# Reshaping a minibinder for a putative nickel-responsive regulator

The target was a putative nickel-responsive regulator from bacteria. Its binding site spanned an N-terminal strand, the helices that follow it, and a second strand and helix near the C-terminus.

Target sequence: MSVRRFGVSLDEELLEALDSYVSDNRFANRSQAIRHLIEKDLVEEKWKCDNIVAGAITLVFSHQKNDILKKSSEIQYKYREVILSSQGFYLNEQNYLEIIAVKGPSHKLTEVSEELISIKGIQHGKLVMSKAQ

Starting minibinder, 93 residues: SSLEEYLNFLVSELKEELKAFGLDSDEALKVVINAFIDALAEAKSIEVTFEKDGDTVTVTMNVIDEDDNTTTYTLVFKKKDGKLKLIELDITH

The predicted pose of the binder on its target:
Amino acid sequence: MSVRRFGVSLDEELLEALDSYVSDNRFANRSQAIRHLIEKDLVEEKWKCDNIVAGAITLVFSHQKNDILKKSSEIQYKYREVILSSQGFYLNEQNYLEIIAVKGPSHKLTEVSEELISIKGIQHGKLVMSKAQ
Amino acid sequence: SSLEEYLNFLVSELKEELKAFGLDSDEALKVVINAFIDALAEAKSIEVTFEKDGDTVTVTMNVIDEDDNTTTYTLVFKKKDGKLKLIELDITH
Repeated sequence: MSVRRFGVSLDEELLEALDSYVSDNRFANRSQAIRHLIEKDLVEEKWKCDNIVAGAITLVFSHQKNDILKKSSEIQYKYREVILSSQGFYLNEQNYLEIIAVKGPSHKLTEVSEELISIKGIQHGKLVMSKAQ
Repeated sequence: SSLEEYLNFLVSELKEELKAFGLDSDEALKVVINAFIDALAEAKSIEVTFEKDGDTVTVTMNVIDEDDNTTTYTLVFKKKDGKLKLIELDITH
């Protein structure tokens, strides 16, 4: 067993420079600007066909926010080629669990998971993947 | 610029740490680097921890944003057919 740590700090001056770069170059957000500033060979990869995998995405959130389910449904439609089914459960008076069965290229499953978990109000999200053969 | 140089330095350092830990497949590098860039877009600080235990490598990113809210990314890789494959992605706010 081995452990390594790697720490990063972005001071106020650097964050202001980043936000100025975003505004000056009319990027939509910091993420877009950062990707533009970073060398392509560090970020961009030649896409090879990923193995087809099966998996499940779980999302936990407050069921008092109905728009989370609507946003989840919209993202699932966008990625419908990898969505097998979805089902929801009330965990308790406060929390809702959505389970989304998925199958497809692993990079697509990662993409849809990241979009779903980025919905404002998601408390916890998880993607688990396994062989589909 | 100094912003560009610093960002490239950070990604380059992460890439070297990933390779040193055996996460040198195209899939592993892409997933971790993309998650790190997404974290950079939110963060004032990030602590990345790499743990290797047998056939399992875990990358954890503890992200603190400008409002001191925390988000934890956990990526779990397991050795399959001689390569480390992503088997779990967890994000907790």

Every structure and binding verdict here came from computation, not from experiment.

In the starting model, binder strand 1 paired with the target backbone from S2 to L10, and strand 4 with the stretch from Q123 to M129. Binder helices 1 and 2 covered hydrophobic target residues, including F6, V8, I34, L37 and I38. Each variant was built on and compared with the reference, meaning the best design so far, initially the starting one.

## 1. E4D and T92E

Binder E4, in helix 1, rested against target L37, while T92 in strand 4 grazed target Q123 and H124. Predicted binding was essentially unchanged, and the substitutions were dropped. D4 kept its contact and E92 settled against target H124, apparently adding little.

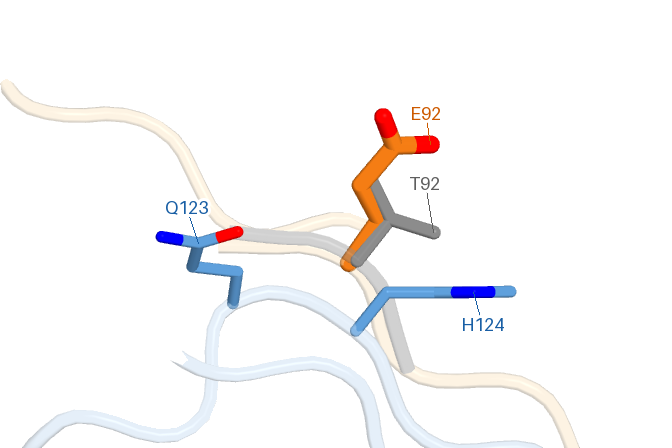
T92E beside target Q123 and H124, with the old side chain gray, the new one orange and target residues blue. In every panel, a dashed line is a polar contact in that particular model; the text follows the consensus of the predictions, so the two can differ.

## 2. Y6A and L29A

Y6 in helix 1 hydrogen-bonded to the target's S9 backbone and lay against its L10 and L14; L29 in helix 2 had no consistent partner. The variant was about as likely to bind, by the model, and was not kept. A6 touched only target L14, suggesting that the ring was dispensable.

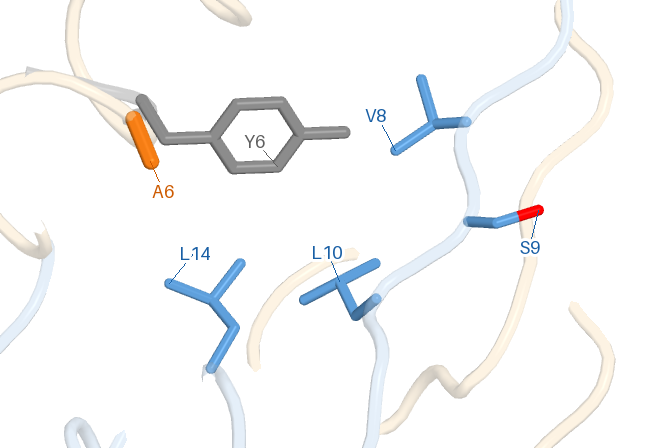
Y6A with target V8, S9, L10 and L14.

## 3. S45E, I46D and D90S

In strand 1, S45 brushed target V8 and S9, and I46 paired with the V8 backbone. D90 in strand 4 hydrogen-bonded to target H124 and formed a salt bridge with K126. This variant was expected to be a far weaker binder and was discarded. It could not be placed reliably on the target. Charge near hydrophobic V8, or loss of the D90 interactions, may have been responsible.

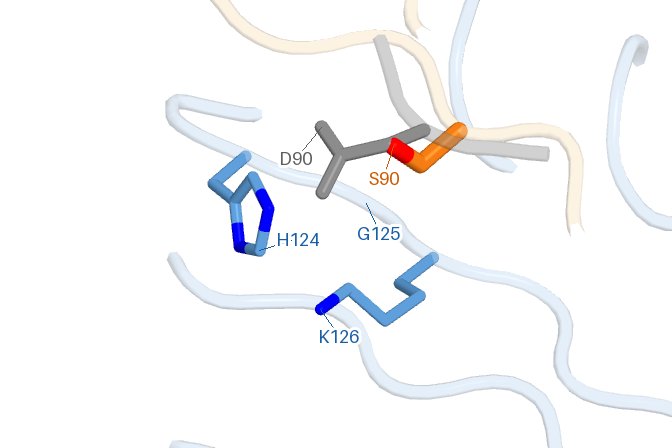
D90S, overlaid on the earlier design's pose, with target H124, G125 and K126.

## 4. D26A and A41G

In helix 2, D26 had no regular contact, while A41 sat against target R30 and S31. Predicted binding held level, and the reference stayed. A26 reached target E45 and G41 only skimmed the surface, so small gains and losses may have cancelled.

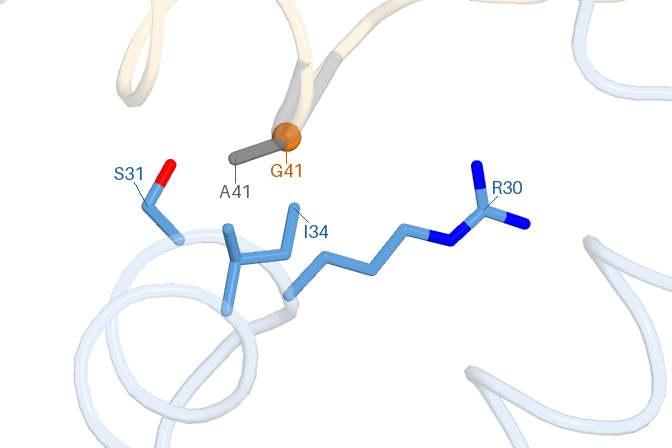
A41G near target R30, S31 and I34.

## 5. L3A and V48L

L3 in helix 1 nestled among target A17, L18 and L37; V48 in strand 1 paired with and leaned on target F6. The result was a comparable predicted binder, which was set aside. L48 kept both interactions, while A3 lost most of its packing, hinting that this helix end contributed little.

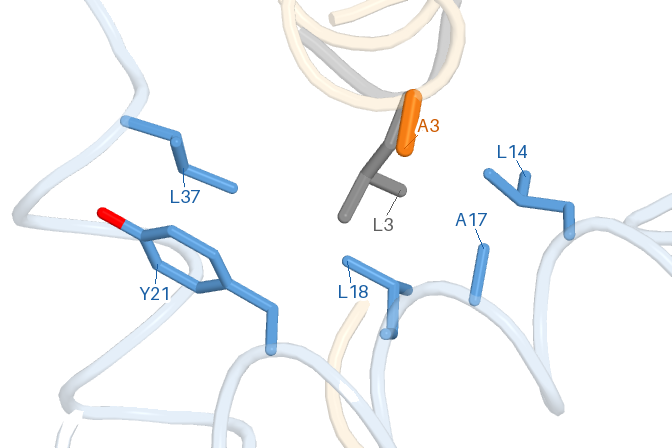
L3A among target L14, A17, L18, Y21 and L37.

## 6. K15M, T49N and E66S

K15 in helix 1 hydrogen-bonded to the target's D41 backbone, and T49 in strand 1 grazed target V3 to R5. Loop residue E66 touched target L15 and formed a salt bridge with R30. The model saw no real change in binding, leaving the reference in place. M15 met target L42 and N49 met target R5, perhaps offsetting the contacts that S66 lost.

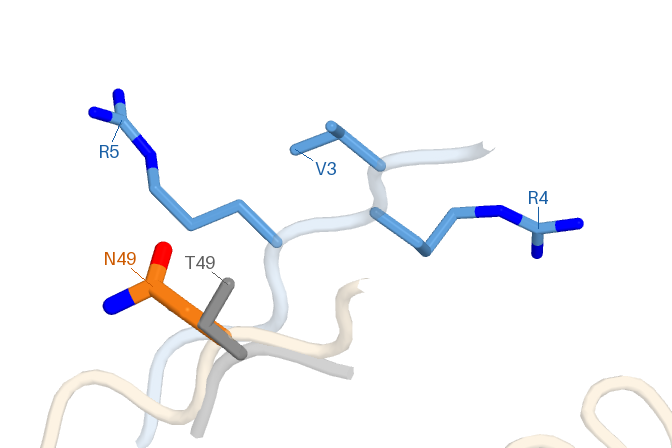
T49N alongside target V3, R4 and R5.

## 7. I46A and D53N

In strand 1, I46 paired with target V8, and D53 lightly touched target M1. The substitutions were predicted to be neutral and were not retained. N53 lost its contact, but A46 preserved the pairing, which uses main-chain atoms and need not depend on a large side chain.

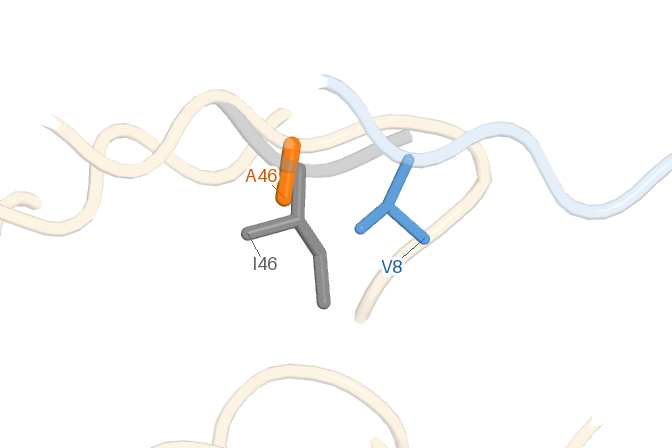
I46A opposite target V8.

## 8. I37L, L86F and L89I

I37 in helix 2 contacted target I34, R35, I38 and V43. In strand 4, L86 touched target M129 and L89 paired with target L127. Expected binding stayed similar, so the reference stood. L37 in the binder kept only target R35, F86 stayed on M129, and I89 added packing against L127, possibly compensating.

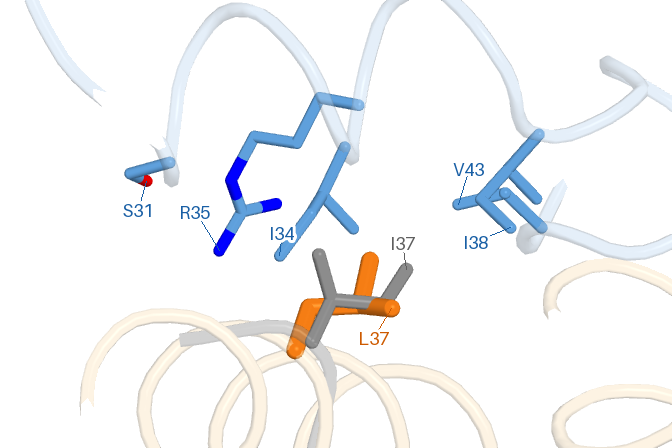
I37L facing target S31, I34, R35, I38 and V43.

## 9. N34Q, K44L and K52A

N34 in helix 2 hydrogen-bonded to target R35, while K44 and K52 in strand 1 paired with target L10 and S2. Neither a better nor a poorer predicted binder, this variant was left behind. Q34 lost the hydrogen bond, but both backbone pairings survived, presumably because they did not need lysine side chains.

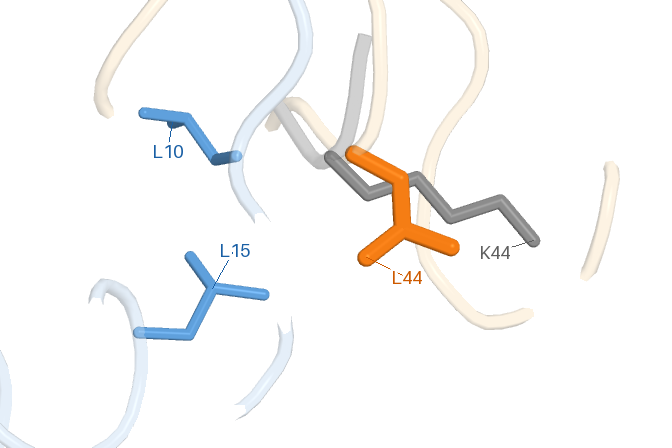
K44L near target L10 and L15.

## 10. E4N, L14R and K85H

Binder E4 and L14, in helix 1, lay against target L37 and F6 respectively; K85 in strand 4 brushed target N51. Modelled binding hardly moved, and nothing was carried forward. N4 hydrogen-bonded to the L37 backbone, and R14 touched target F6 and V8, its aliphatic stem probably standing in for leucine.

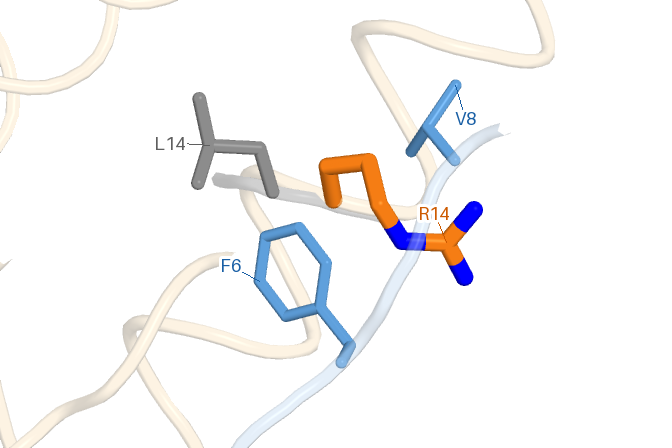
L14R beside target F6 and V8.

## 11. E4Q, K30M and Y73K

Binder E4 touched target L37, K30 in helix 2 lay on target W47, and Y73 in strand 3 had no lasting contact. Together the substitutions were predicted to improve binding, and the variant became the reference. Q4 both packed against L37 and hydrogen-bonded to its backbone, whereas D4 and N4 had each managed only one of these. M30 grazed target E44 and K73 approached target E114. Glutamine's reach or lysine's complementary charge may have helped, but neither was tested alone.

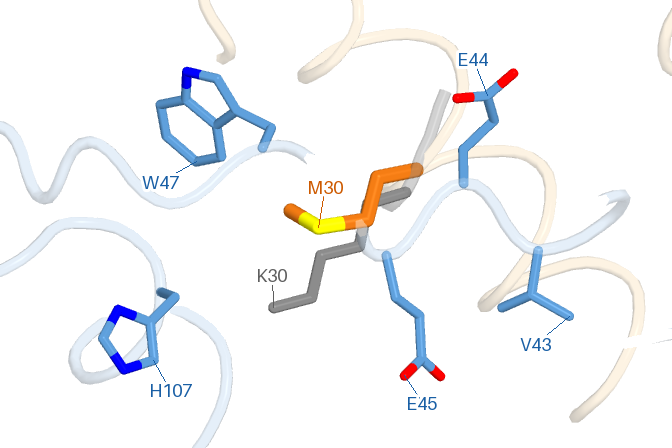
K30M near target V43, E44, E45, W47 and H107.

## 12. L29K, D38N and I46L

In helix 2, L29 skimmed target E44, and D38 formed a salt bridge with target R35 while lying close to the target's negative E114. Binder I46 paired with target V8. This was a better predicted binder and took over as the reference. N38 hydrogen-bonded to target S31 and E114, L46 kept the pairing, and K29 had no stable partner. Relieving charge repulsion plausibly outweighed the lost salt bridge, though the other substitutions may have contributed.

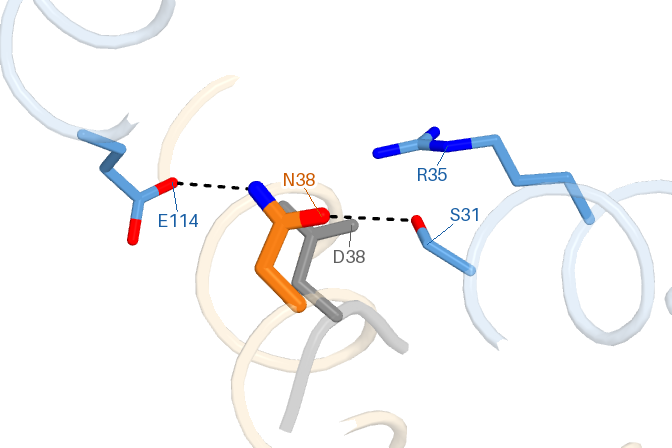
D38N with target S31, R35 and E114.

## 13. L14M and K80V

Binder L14 rested on target F6, while K80 in strand 3 made no persistent contact. The variant was more likely to bind, by the model, and both substitutions joined the reference. M14 still touched F6, V80 remained unengaged, and binder E88 lost its salt bridge to target K126. These contacts did not explain the gain.

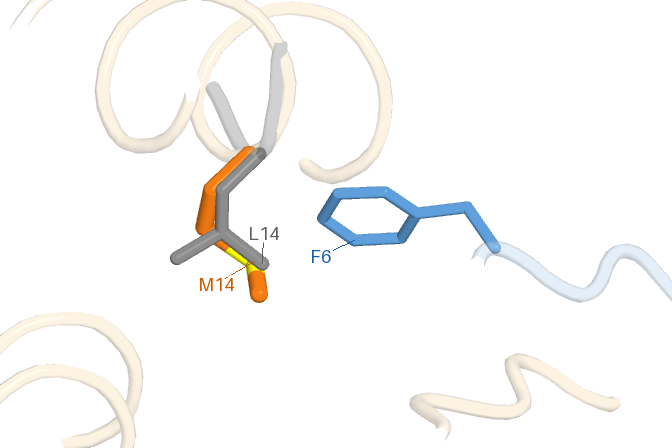
L14M next to target F6.

## 14. L3M, M30W and I37L

Binder L3 touched target L14, A17, L18 and L37. In this reference, M30 lay on target W47 and H107, and I37 on target I34, R35 and I38. The combination was predicted to impair binding severely and was rejected. M3 reached target Y21 and W30 reached target E111, but binder L37 lost target I34, and binder N8 and K15 lost hydrogen bonds to the target backbone. Since I37L had been tolerated in variant 8, the longer methionine or bulky tryptophan may have shifted the helices.

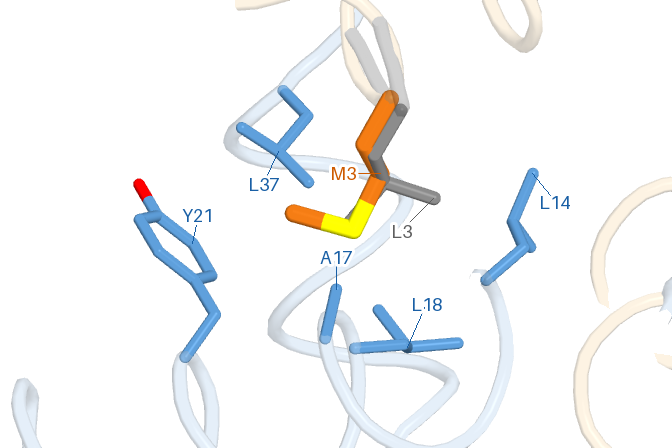
L3M among target L14, A17, L18, Y21 and L37.

## 15. L46Y, V48A and D53I

Along strand 1, L46 paired with target V8, V48 paired with and touched target F6, and D53 contacted target M1. A much poorer predicted binder resulted, so the reference was retained. The pairings persisted and Y46 packed against V8, but I53 lost M1, and binder N8 lost its hold on target L37, I38 and E39. Position 46 had accepted alanine and leucine, so tyrosine may have been too large, displacing helix 1; the other substitutions could also have mattered.

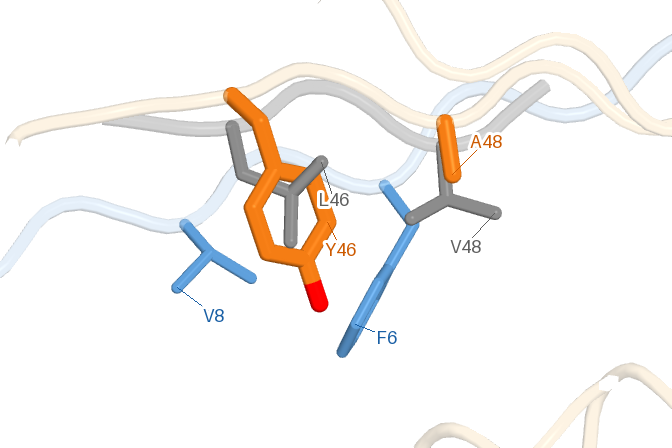
V48A and L46Y opposite target F6 and V8.

## 16. E17D, E51Q and D90W

E17 in helix 1 formed a salt bridge with target R4, E51 in strand 1 touched target M1 and V3, and binder D90 engaged target H124 and K126. The variant was expected to be a weaker binder and was not adopted. D17 and Q51 kept their partners, whereas W90 merely lay against K126, without the hydrogen bond or salt bridge. That loss was a plausible cause, although binder L7 and N8 also lost contacts.

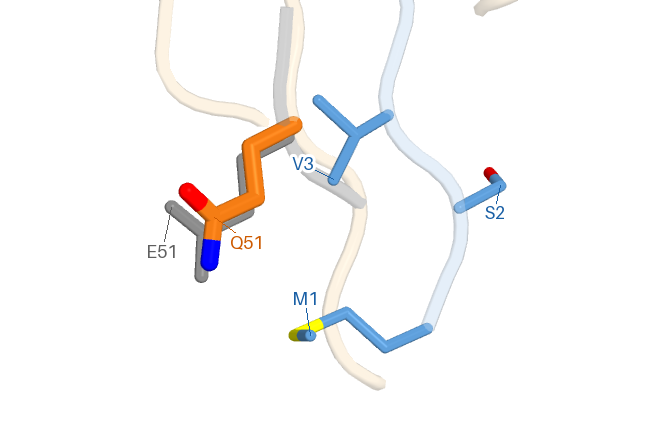
E51Q alongside target M1, S2 and V3.

## The final design and what the target wants

The best design was variant 13, expected to be a far stronger binder than the start. It carried E4Q, L14M, L29K, K30M, D38N, I46L, Y73K and K80V.

Final sequence: SSLQEYLNFLVSEMKEELKAFGLDSDEAKMVVINAFINALAEAKSLEVTFEKDGDTVTVTMNVIDEDDNTTTKTLVFKKVDGKLKLIELDITH

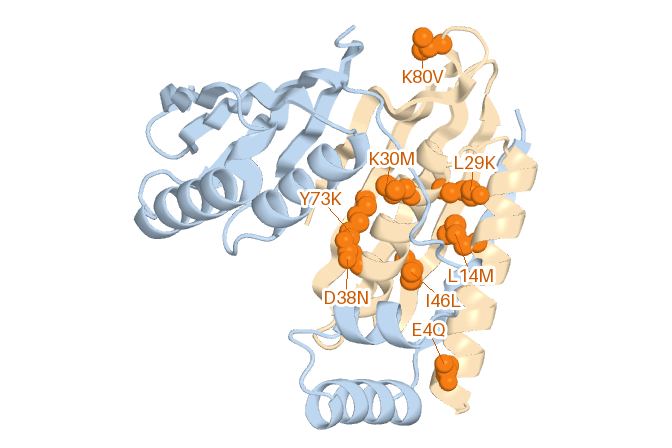
The final complex, with the target pale blue, the binder pale orange and side chains that differ from the start as orange spheres.

The predictions favored a binder that paired with both target strands, through positions 44 to 52 and 87 to 93. Between these strands, hydrophobic binder residues carried the packing: L10, M14, F36 and V48 over the target's F6 and V8 patch, and L7, V11 and I37 around target I34, L37 and I38.

Among polar side chains, the model favored amides at binder positions 4 and 8 to hydrogen-bond to the target backbone. Near target E114, it favored a neutral N38 and a positive K73, which formed a salt bridge there in the final design. Because substitutions came in groups, these individual preferences remain inferences.

The predictions argued against aspartate or tyrosine at binder position 46, replacing D90 beside target H124 and K126, and combining methionine at 3 with tryptophan at 30 and leucine at 37. Extra packing did not ensure better predicted binding: every poorer variant that could be placed on the target had gained contacts somewhere, yet lost the hydrogen bond from binder N8 to the backbone of target L37.